Varying a minibinder against a receiver domain

A tryptophan sits in a loop of our target, the cyclic-phosphate processing Receiver domain-containing protein. Beside it is a tyrosine, and just beyond begins a helix carrying two glutamates. Facing this surface is a 94-residue helical minibinder.

Here is the target: MKVFLDDERATPEGWVRTYWPEEVIALLENGQVTELSLDHDLGDDAHGTGYTVLLWLEEQVATRGFVPPLLKVHSANSSARVKMEAAIASIARLAGRMG

And here is our starting binder: QNLRRAERRAQTKFDIMIAQILLKASLGRRERYKLRIVRKKRERAEAAAAGEGETAARTAAEVVSNKKTLRKIKRRIRETRAEIRRLRRRLRRQ

Predicted starting complex, target first:
């Protein structure tokens, strides 16, 4: 399944809508997520953002050899996009080292 | 025809499973926010008792903000439960 994390934008057709990092992580742990598109700003940065999901993924790839989905960022927040894209690059390097 | 019916039933069962996963996550988030509100109310009372007016005001604003978020979480739970009911009705018809 393709998973979309956003609290405002319309969900693309064929994608599963999520609002919170916890929902995305629960779906990732189910093992059927093939593609994940992330916003950063979910309405309360102190209680989780799209970056929260990437940090969780990075740890799972590094410690358990978790196979990450295809990762995309659709955030309009340019500074958040930079750090999220760096985390995606780190996840890809870790997944390549494990495989 | 029977293959397409079987495919529709399988898709509906999958959609129910996904909605149940999302419901469980939302219920967990609800409980965490309930606890956070209790803790923030305590912090507000402690700040007020210590004469720390600015801290008490800031913490009061955080309680209001967290209650607003809790209302959104509760709405999400209601919507997800309604979706599960709708999907179960569809499955019975397939």
């Amino acid at each position: 399944m393709k998973v979309f994390l956003d609290d405002e934008r319309a969900t693309p057709e064929g994608w599963v809508r999520t609002y919170w990092p916890e929902e995305v992580i629960a779906l990732l742990e189910n093992g059927q997520v093939t593609e994940l598109s992330l916003d950063h700003d979910l309405g309360d940065d102190a209680h989780g953002t799209g970056y929260t999901v990437l940090l969780w993924l990075e740890e799972q790839v590094a410690t358990r050899g978790f196979v990450p989905p295809l990762l995309k960022v659709h955030s309009a927040n340019s500074s958040a996009r930079v750090k999220m894209e760096a985390a995606i690059a780190s996840i890809a390097r870790l997944a390549g080292r494990m495989g | 025809q029977n293959l397409r019916r079987a495919e529709r039933r399988a898709q509906t069962k999958f959609d129910i499973m996904i909605a149940q996963i999302l419901l469980k996550a939302s219920l967990g988030r609800r409980e965490r926010y309930k606890l956070r509100i209790v803790r923030k109310k305590r912090e507000r009372a402690e700040a007020a008792a210590a004469g720390e007016g600015e801290t008490a005001a800031r913490t009061a604003a955080e309680v209001v903000s967290n209650k607003k978020t809790l209302r959104k979480i509760k709405r999400r739970i209601r919507e997800t439960r309604a979706e599960i009911r709708r999907l179960r009705r569809r499955l019975r018809r397939q």

The structures and the effect of every replacement are computed, not measured. We compare each mutant with the reference, the best binder so far, beginning with the starting sequence. Replacements are always in the binder.

Mutant 1. We begin with A25→Q, in the first helix, where the alanine rests against target E23. The predicted verdict is sharply reduced binding. The mutant has no reliable placement on the target, so we can only infer that glutamine needs more room than this spot offers.

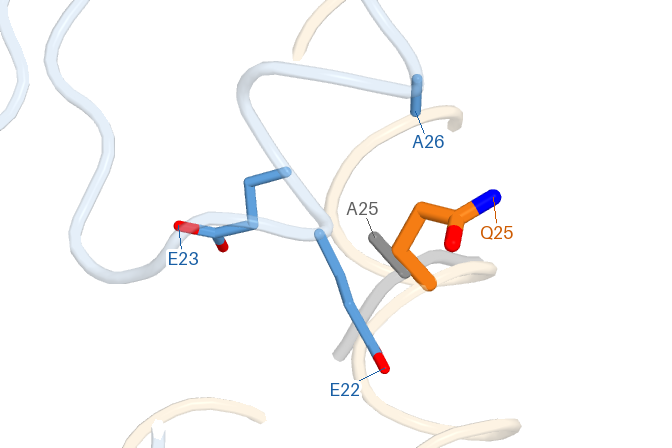
A25→Q near target E22, E23 and A26, with the old side chain gray, the new one orange and target residues blue. The close-ups each come from a single predicted structure, whose polar contacts are dashed; the discussion ignores those that don't recur across predictions.

Mutant 2. Next we pair I21→V with L22→F. The isoleucine lies against target A26, L27 and N30, and the leucine against target E23 and L27. In the prediction, the pair renders the binder far less sticky. No convincing complex emerges. The larger ring may crowd the target's helix, but this mutant cannot separate the two replacements.

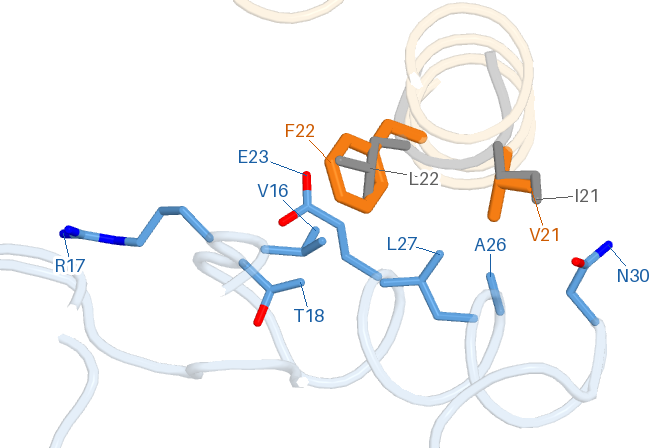
I21→V and L22→F beside target E23, A26, L27 and N30.

Mutant 3. Now take A25→H with I73→Y. The alanine touches target E23, while the isoleucine, on the second helix, meets target W20. At a quick pass, this seems to hurt predicted binding badly. The binder's position becomes uncertain. Crowding at position 25 would fit the glutamine result, although the tyrosine could share the blame.

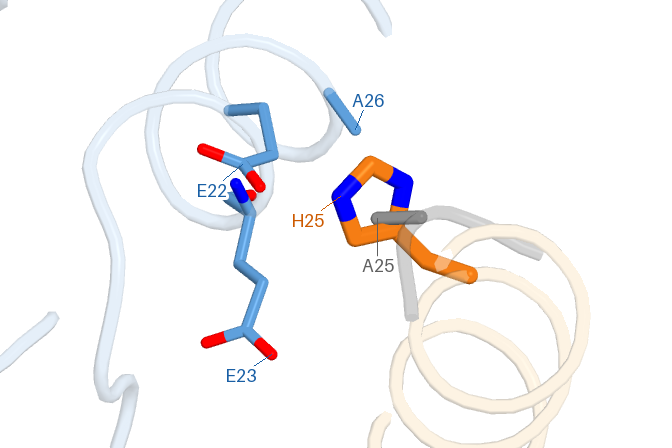
A25→H with target E22, E23 and A26.

Mutant 4. N66→S shortens a second-helix residue that only grazes target D44 and H47. The computed verdict is essentially unchanged binding, so the reference stays. Serine makes no lasting contact, and the asparagine probably contributes little.

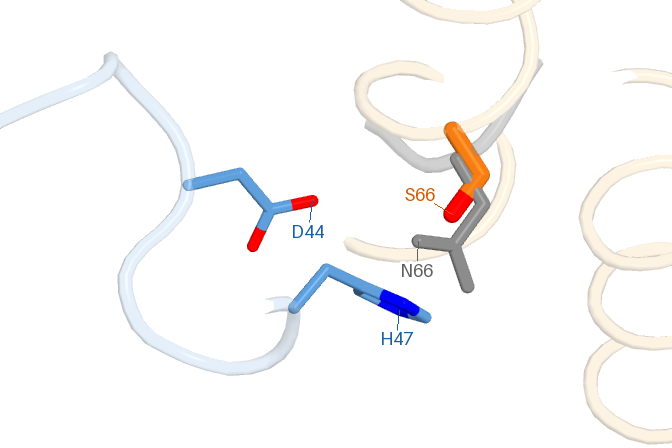
N66→S near target D44 and H47.

Mutant 5. Here F14→N accompanies I21→V. The phenylalanine leans on target M1 and Q32, and the isoleucine on target A26, L27 and N30. The modelled binder comes out about as sticky as before, and we keep neither replacement. Valine holds the same partners, while asparagine has no steady one. Binder I18 also loses target L27, and binder S26 loses its hydrogen bond to target E23. Since valine is tolerated here, L22→F becomes the likelier culprit in mutant 2.

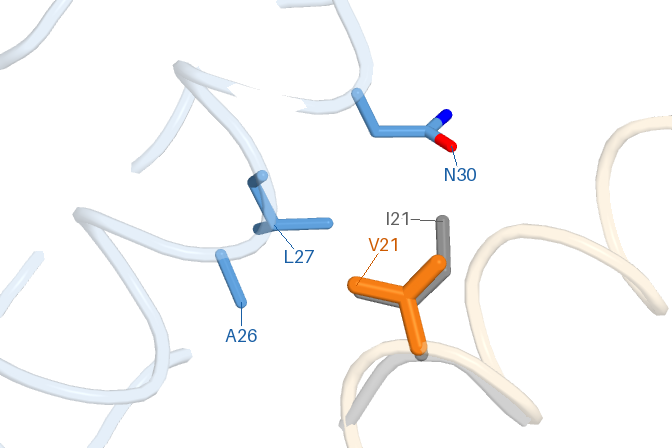
I21→V against target A26, L27 and N30.

Mutant 6. What about I21→Y alone, at that same contact with target A26, L27 and N30? It seems to do great harm to predicted binding. No dependable bound arrangement appears. Presumably a space that accepts isoleucine or valine cannot accommodate a long aromatic side chain.

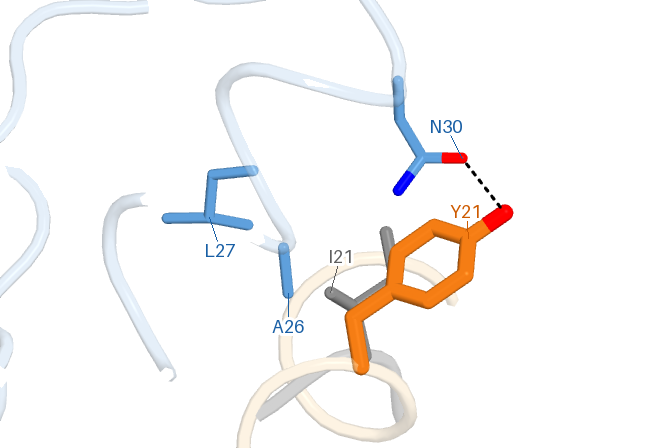
I21→Y against target A26, L27 and N30.

Mutant 7. Farther along the first helix, R36→W replaces an arginine that both touches and hydrogen-bonds to target H47. The verdict is improved predicted binding, and this becomes the reference. Tryptophan gives up the hydrogen bond but stays against the histidine, while binder A25 and R29 gain packing against target E22. A broad ring plausibly suits the flat histidine, and the neighboring adjustments may help.

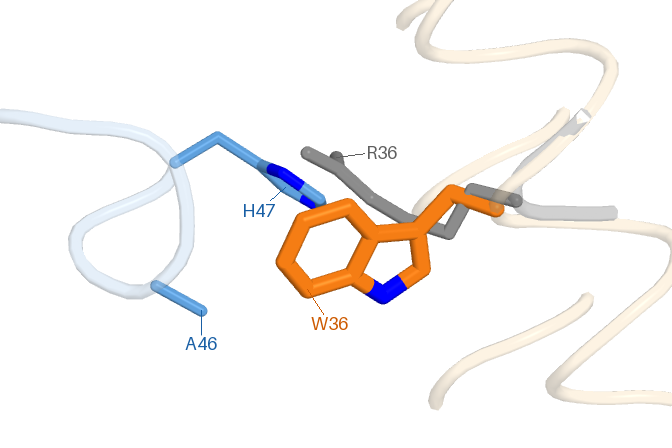
R36→W beside target A46 and H47.

Mutant 8. With binder W36 in place, we try I73→K, at the contact with target W20. This renders the binder much less sticky in the prediction. Lysine still reaches the tryptophan, but binder R76 no longer does, and binder R29 gains a hydrogen bond to the backbone of target H47. Those shifts hardly explain so large a drop; perhaps a charge is costly where a nonpolar side chain covers the ring.

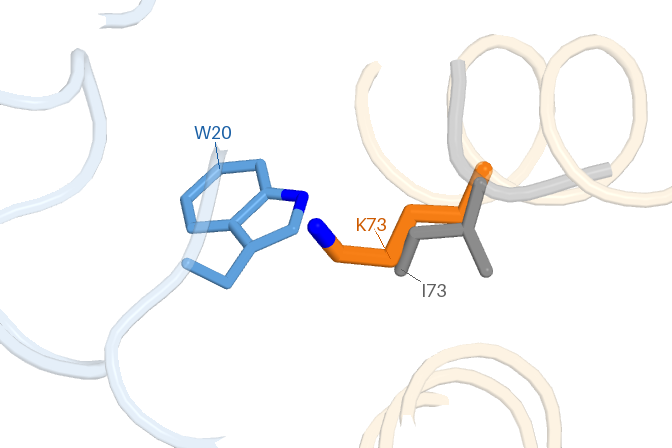
I73→K beside target W20.

Mutant 9. Now W36→F comes with R76→V. The tryptophan touches target H47. The arginine lies over target Y19 and W20, forms a salt bridge with target E23 and hydrogen-bonds to the backbone of target R17. The pair looks neutral for predicted binding, and the reference stands. Both new residues keep the ring contacts. Binder K72 gains a hydrogen bond to the backbone of target D7, while binder R32 loses packing against target E22. The polar bonds at position 76 appear dispensable, or else their loss is offset.

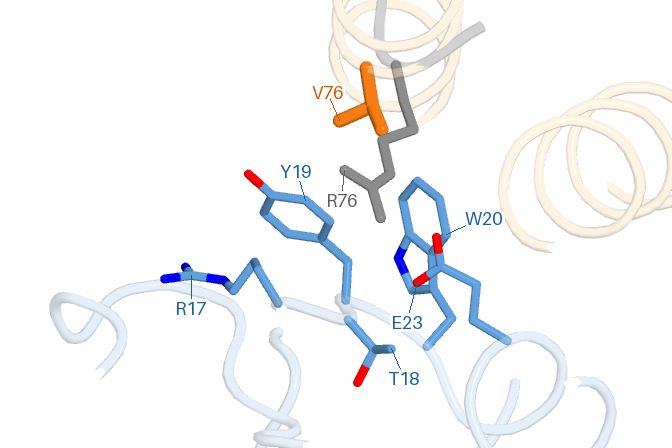
R76→V among target R17, Y19, W20 and E23.

Mutant 10. Consider A25→I with K72→R. The alanine now sits against target E22 and E23, and the lysine just brushes target W20. The computed verdict is greatly reduced binding, with no trustworthy placement of the binder. We cannot clear the arginine, but every larger residue tried at position 25 accompanies the same failure, which suggests a tight space.

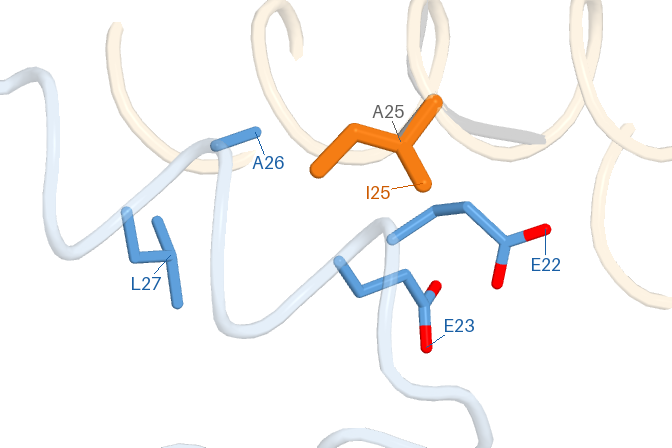
A25→I laid onto the earlier design's pose, near target E22, E23, A26 and L27.

Mutant 11. This one combines I18→V, R29→V and R76→V. Binder I18 touches target M1 and L27, and binder R29 lies against target W20 and E22, pairing with the latter's charge. Binder R76 contacts target R17, Y19, W20 and E23. Together the replacements render the binder stickier in the prediction, and all three enter the reference. V18 now meets target M1 and V16, V29 meets target W20 and E22, and V76 meets target Y19 and W20. Binder K72 reaches target Y19 and the backbone of target D7, and binder R32 hydrogen-bonds to target H47, though binder A25 and R32 lose packing against target E22. Shorter side chains may let the helices settle differently, but no single valine can take the credit.

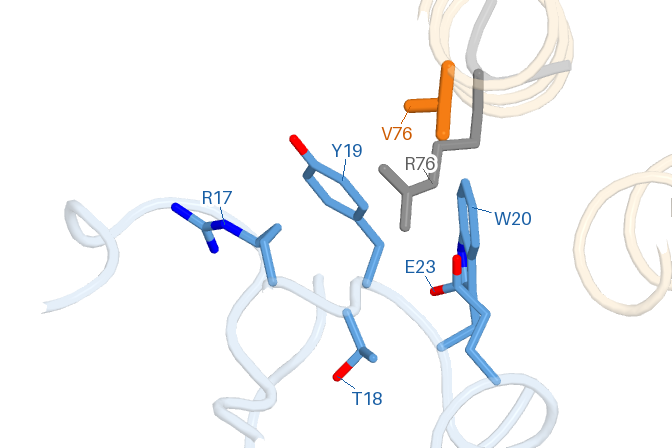
R76→V with target R17, Y19, W20 and E23.

Mutant 12. Next come S26→R and V29→R, which restores the original arginine. The serine hydrogen-bonds to target E23, and the valine touches target W20 and E22. The pair seems to help predicted binding, so we carry both forward. R26 stretches across target Y19 and W20 and forms a salt bridge with target E23. R29 lies against target W20, bridges to target E22 and hydrogen-bonds to the backbone of target H47, while binder R32 loses its bond to that histidine. Arginine plausibly suits this patch because it can cover a ring while reaching an acid, although the two contributions are not separated.

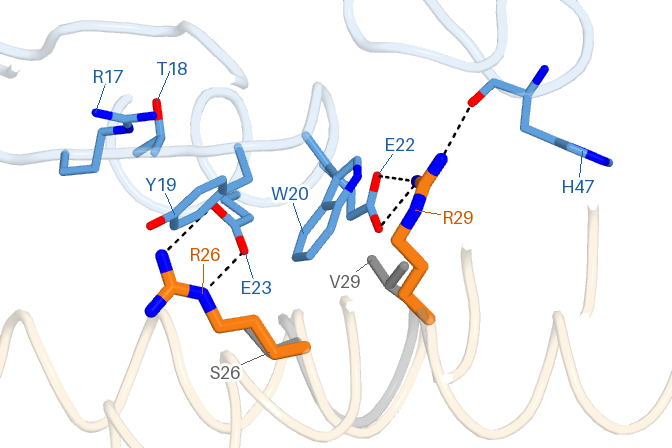
S26→R and V29→R among target Y19, W20, E22, E23 and H47.

Mutant 13. We now combine M17→I, I21→L and I73→W. The methionine skims target N30 and Q32, I21 meets target A26, L27 and N30, and I73 meets target W20. The predicted verdict is much weaker binding. I17 only grazes target N30, and L21 loses target A26. W73 touches target Y19 and W20, but binder R26 and V76 both lose that tryptophan. The bulky ring may displace its neighbors, or leucine may fit poorly.

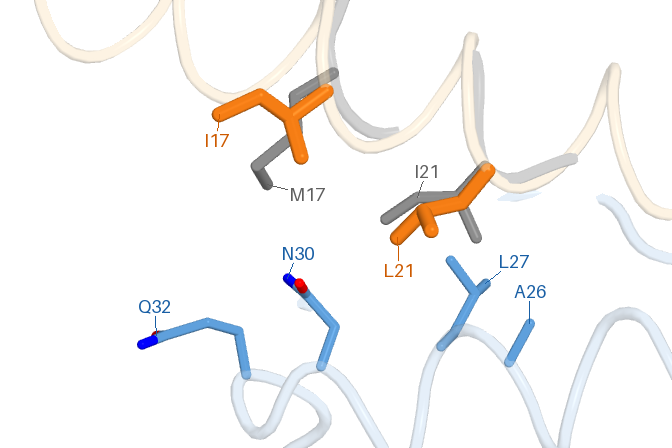
I21→L and M17→I near target A26, L27, N30 and Q32.

Mutant 14. Y33→F is paired with E52→D. The tyrosine hydrogen-bonds to target D44 and rests on target H47, while the glutamate sits in a binder loop with no steady partner on the target. The modelled binder is scarcely more or less sticky, so the reference stays. Phenylalanine keeps the histidine contact, and aspartate stays out of the interface. The hydroxyl apparently adds little.

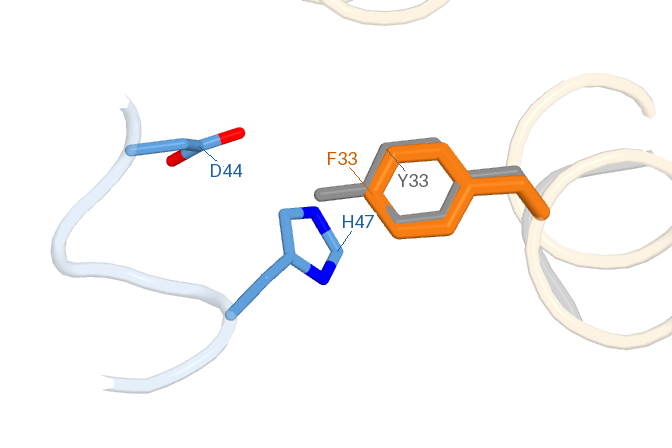
Y33→F beside target D44 and H47.

Mutant 15. Here we have G28→R, Y33→F and W36→Y. The glycine has no regular target contact, both rings touch target H47, and the tyrosine also bonds to target D44. The set seems neutral for predicted binding and is not kept. Both new rings still meet the histidine, R28 finds no partner, and binder R29 loses its backbone bond to target H47. These aromatic residues look fairly interchangeable.

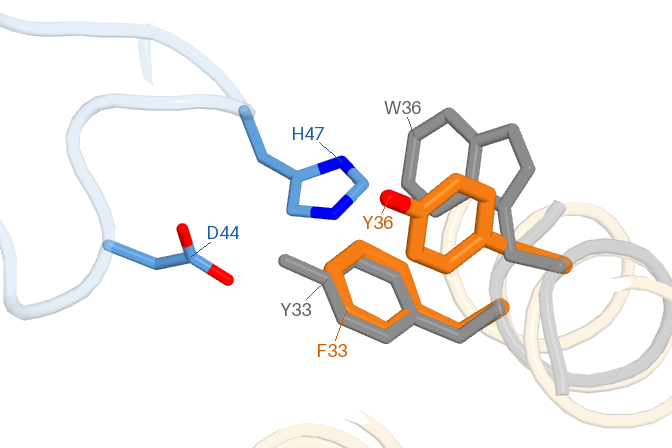
Y33→F and W36→Y beside target D44 and H47.

Mutant 16. Take F14→H with R32→Q. The phenylalanine rests against target M1 and Q32, and the arginine forms a salt bridge with target E22. The computed verdict is roughly unchanged binding, and the reference holds. Histidine hydrogen-bonds to target Q32, while the new glutamine makes no lasting contact. Either the old contacts matter little or the new bond compensates.

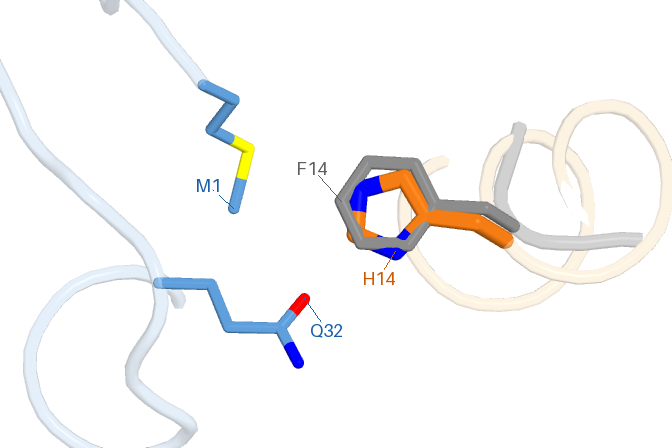
F14→H near target M1 and Q32.

Our best design is therefore mutant 12, which carries I18→V, S26→R, R36→W and R76→V and is predicted to bind far better than the start.

Its sequence is: QNLRRAERRAQTKFDIMVAQILLKARLGRRERYKLWIVRKKRERAEAAAAGEGETAARTAAEVVSNKKTLRKIKRVIRETRAEIRRLRRRLRRQ

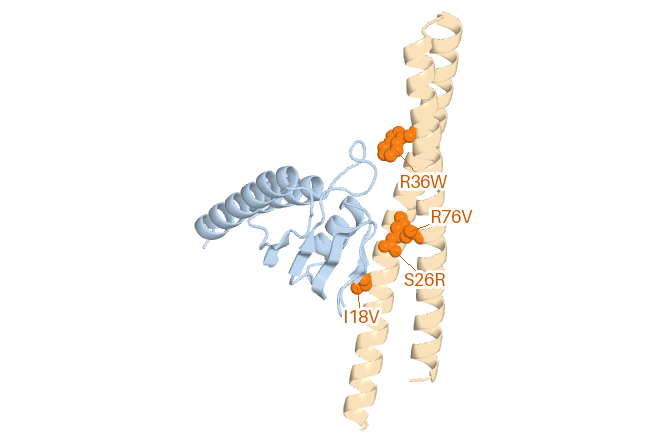
The final complex, with the target pale blue, the binder pale orange and side chains that differ from the start as orange spheres.

So what does this target want? Around its Y19, W20, E22 and E23, the predictions favor binder arginines at 26 and 29, covering the rings and pairing with the acids. They favor compact nonpolar residues alongside, binder I73 and V76, with K72 reaching target D7. Along the target's helix they favor alanine at binder position 25, leucine at 22 and isoleucine or valine at 21, with V18 nearby against target M1 and V16. At target H47 they favor an aromatic residue at binder position 36, and accept tyrosine or phenylalanine at 33.

Binder positions 14, 28, 32, 52 and 66 appear more forgiving. The predictions argue against enlarging position 25, placing tyrosine at 21 or placing lysine at 73. Aromatic rings at 22 and 73 also look unfavorable, though that evidence comes only from combined replacements.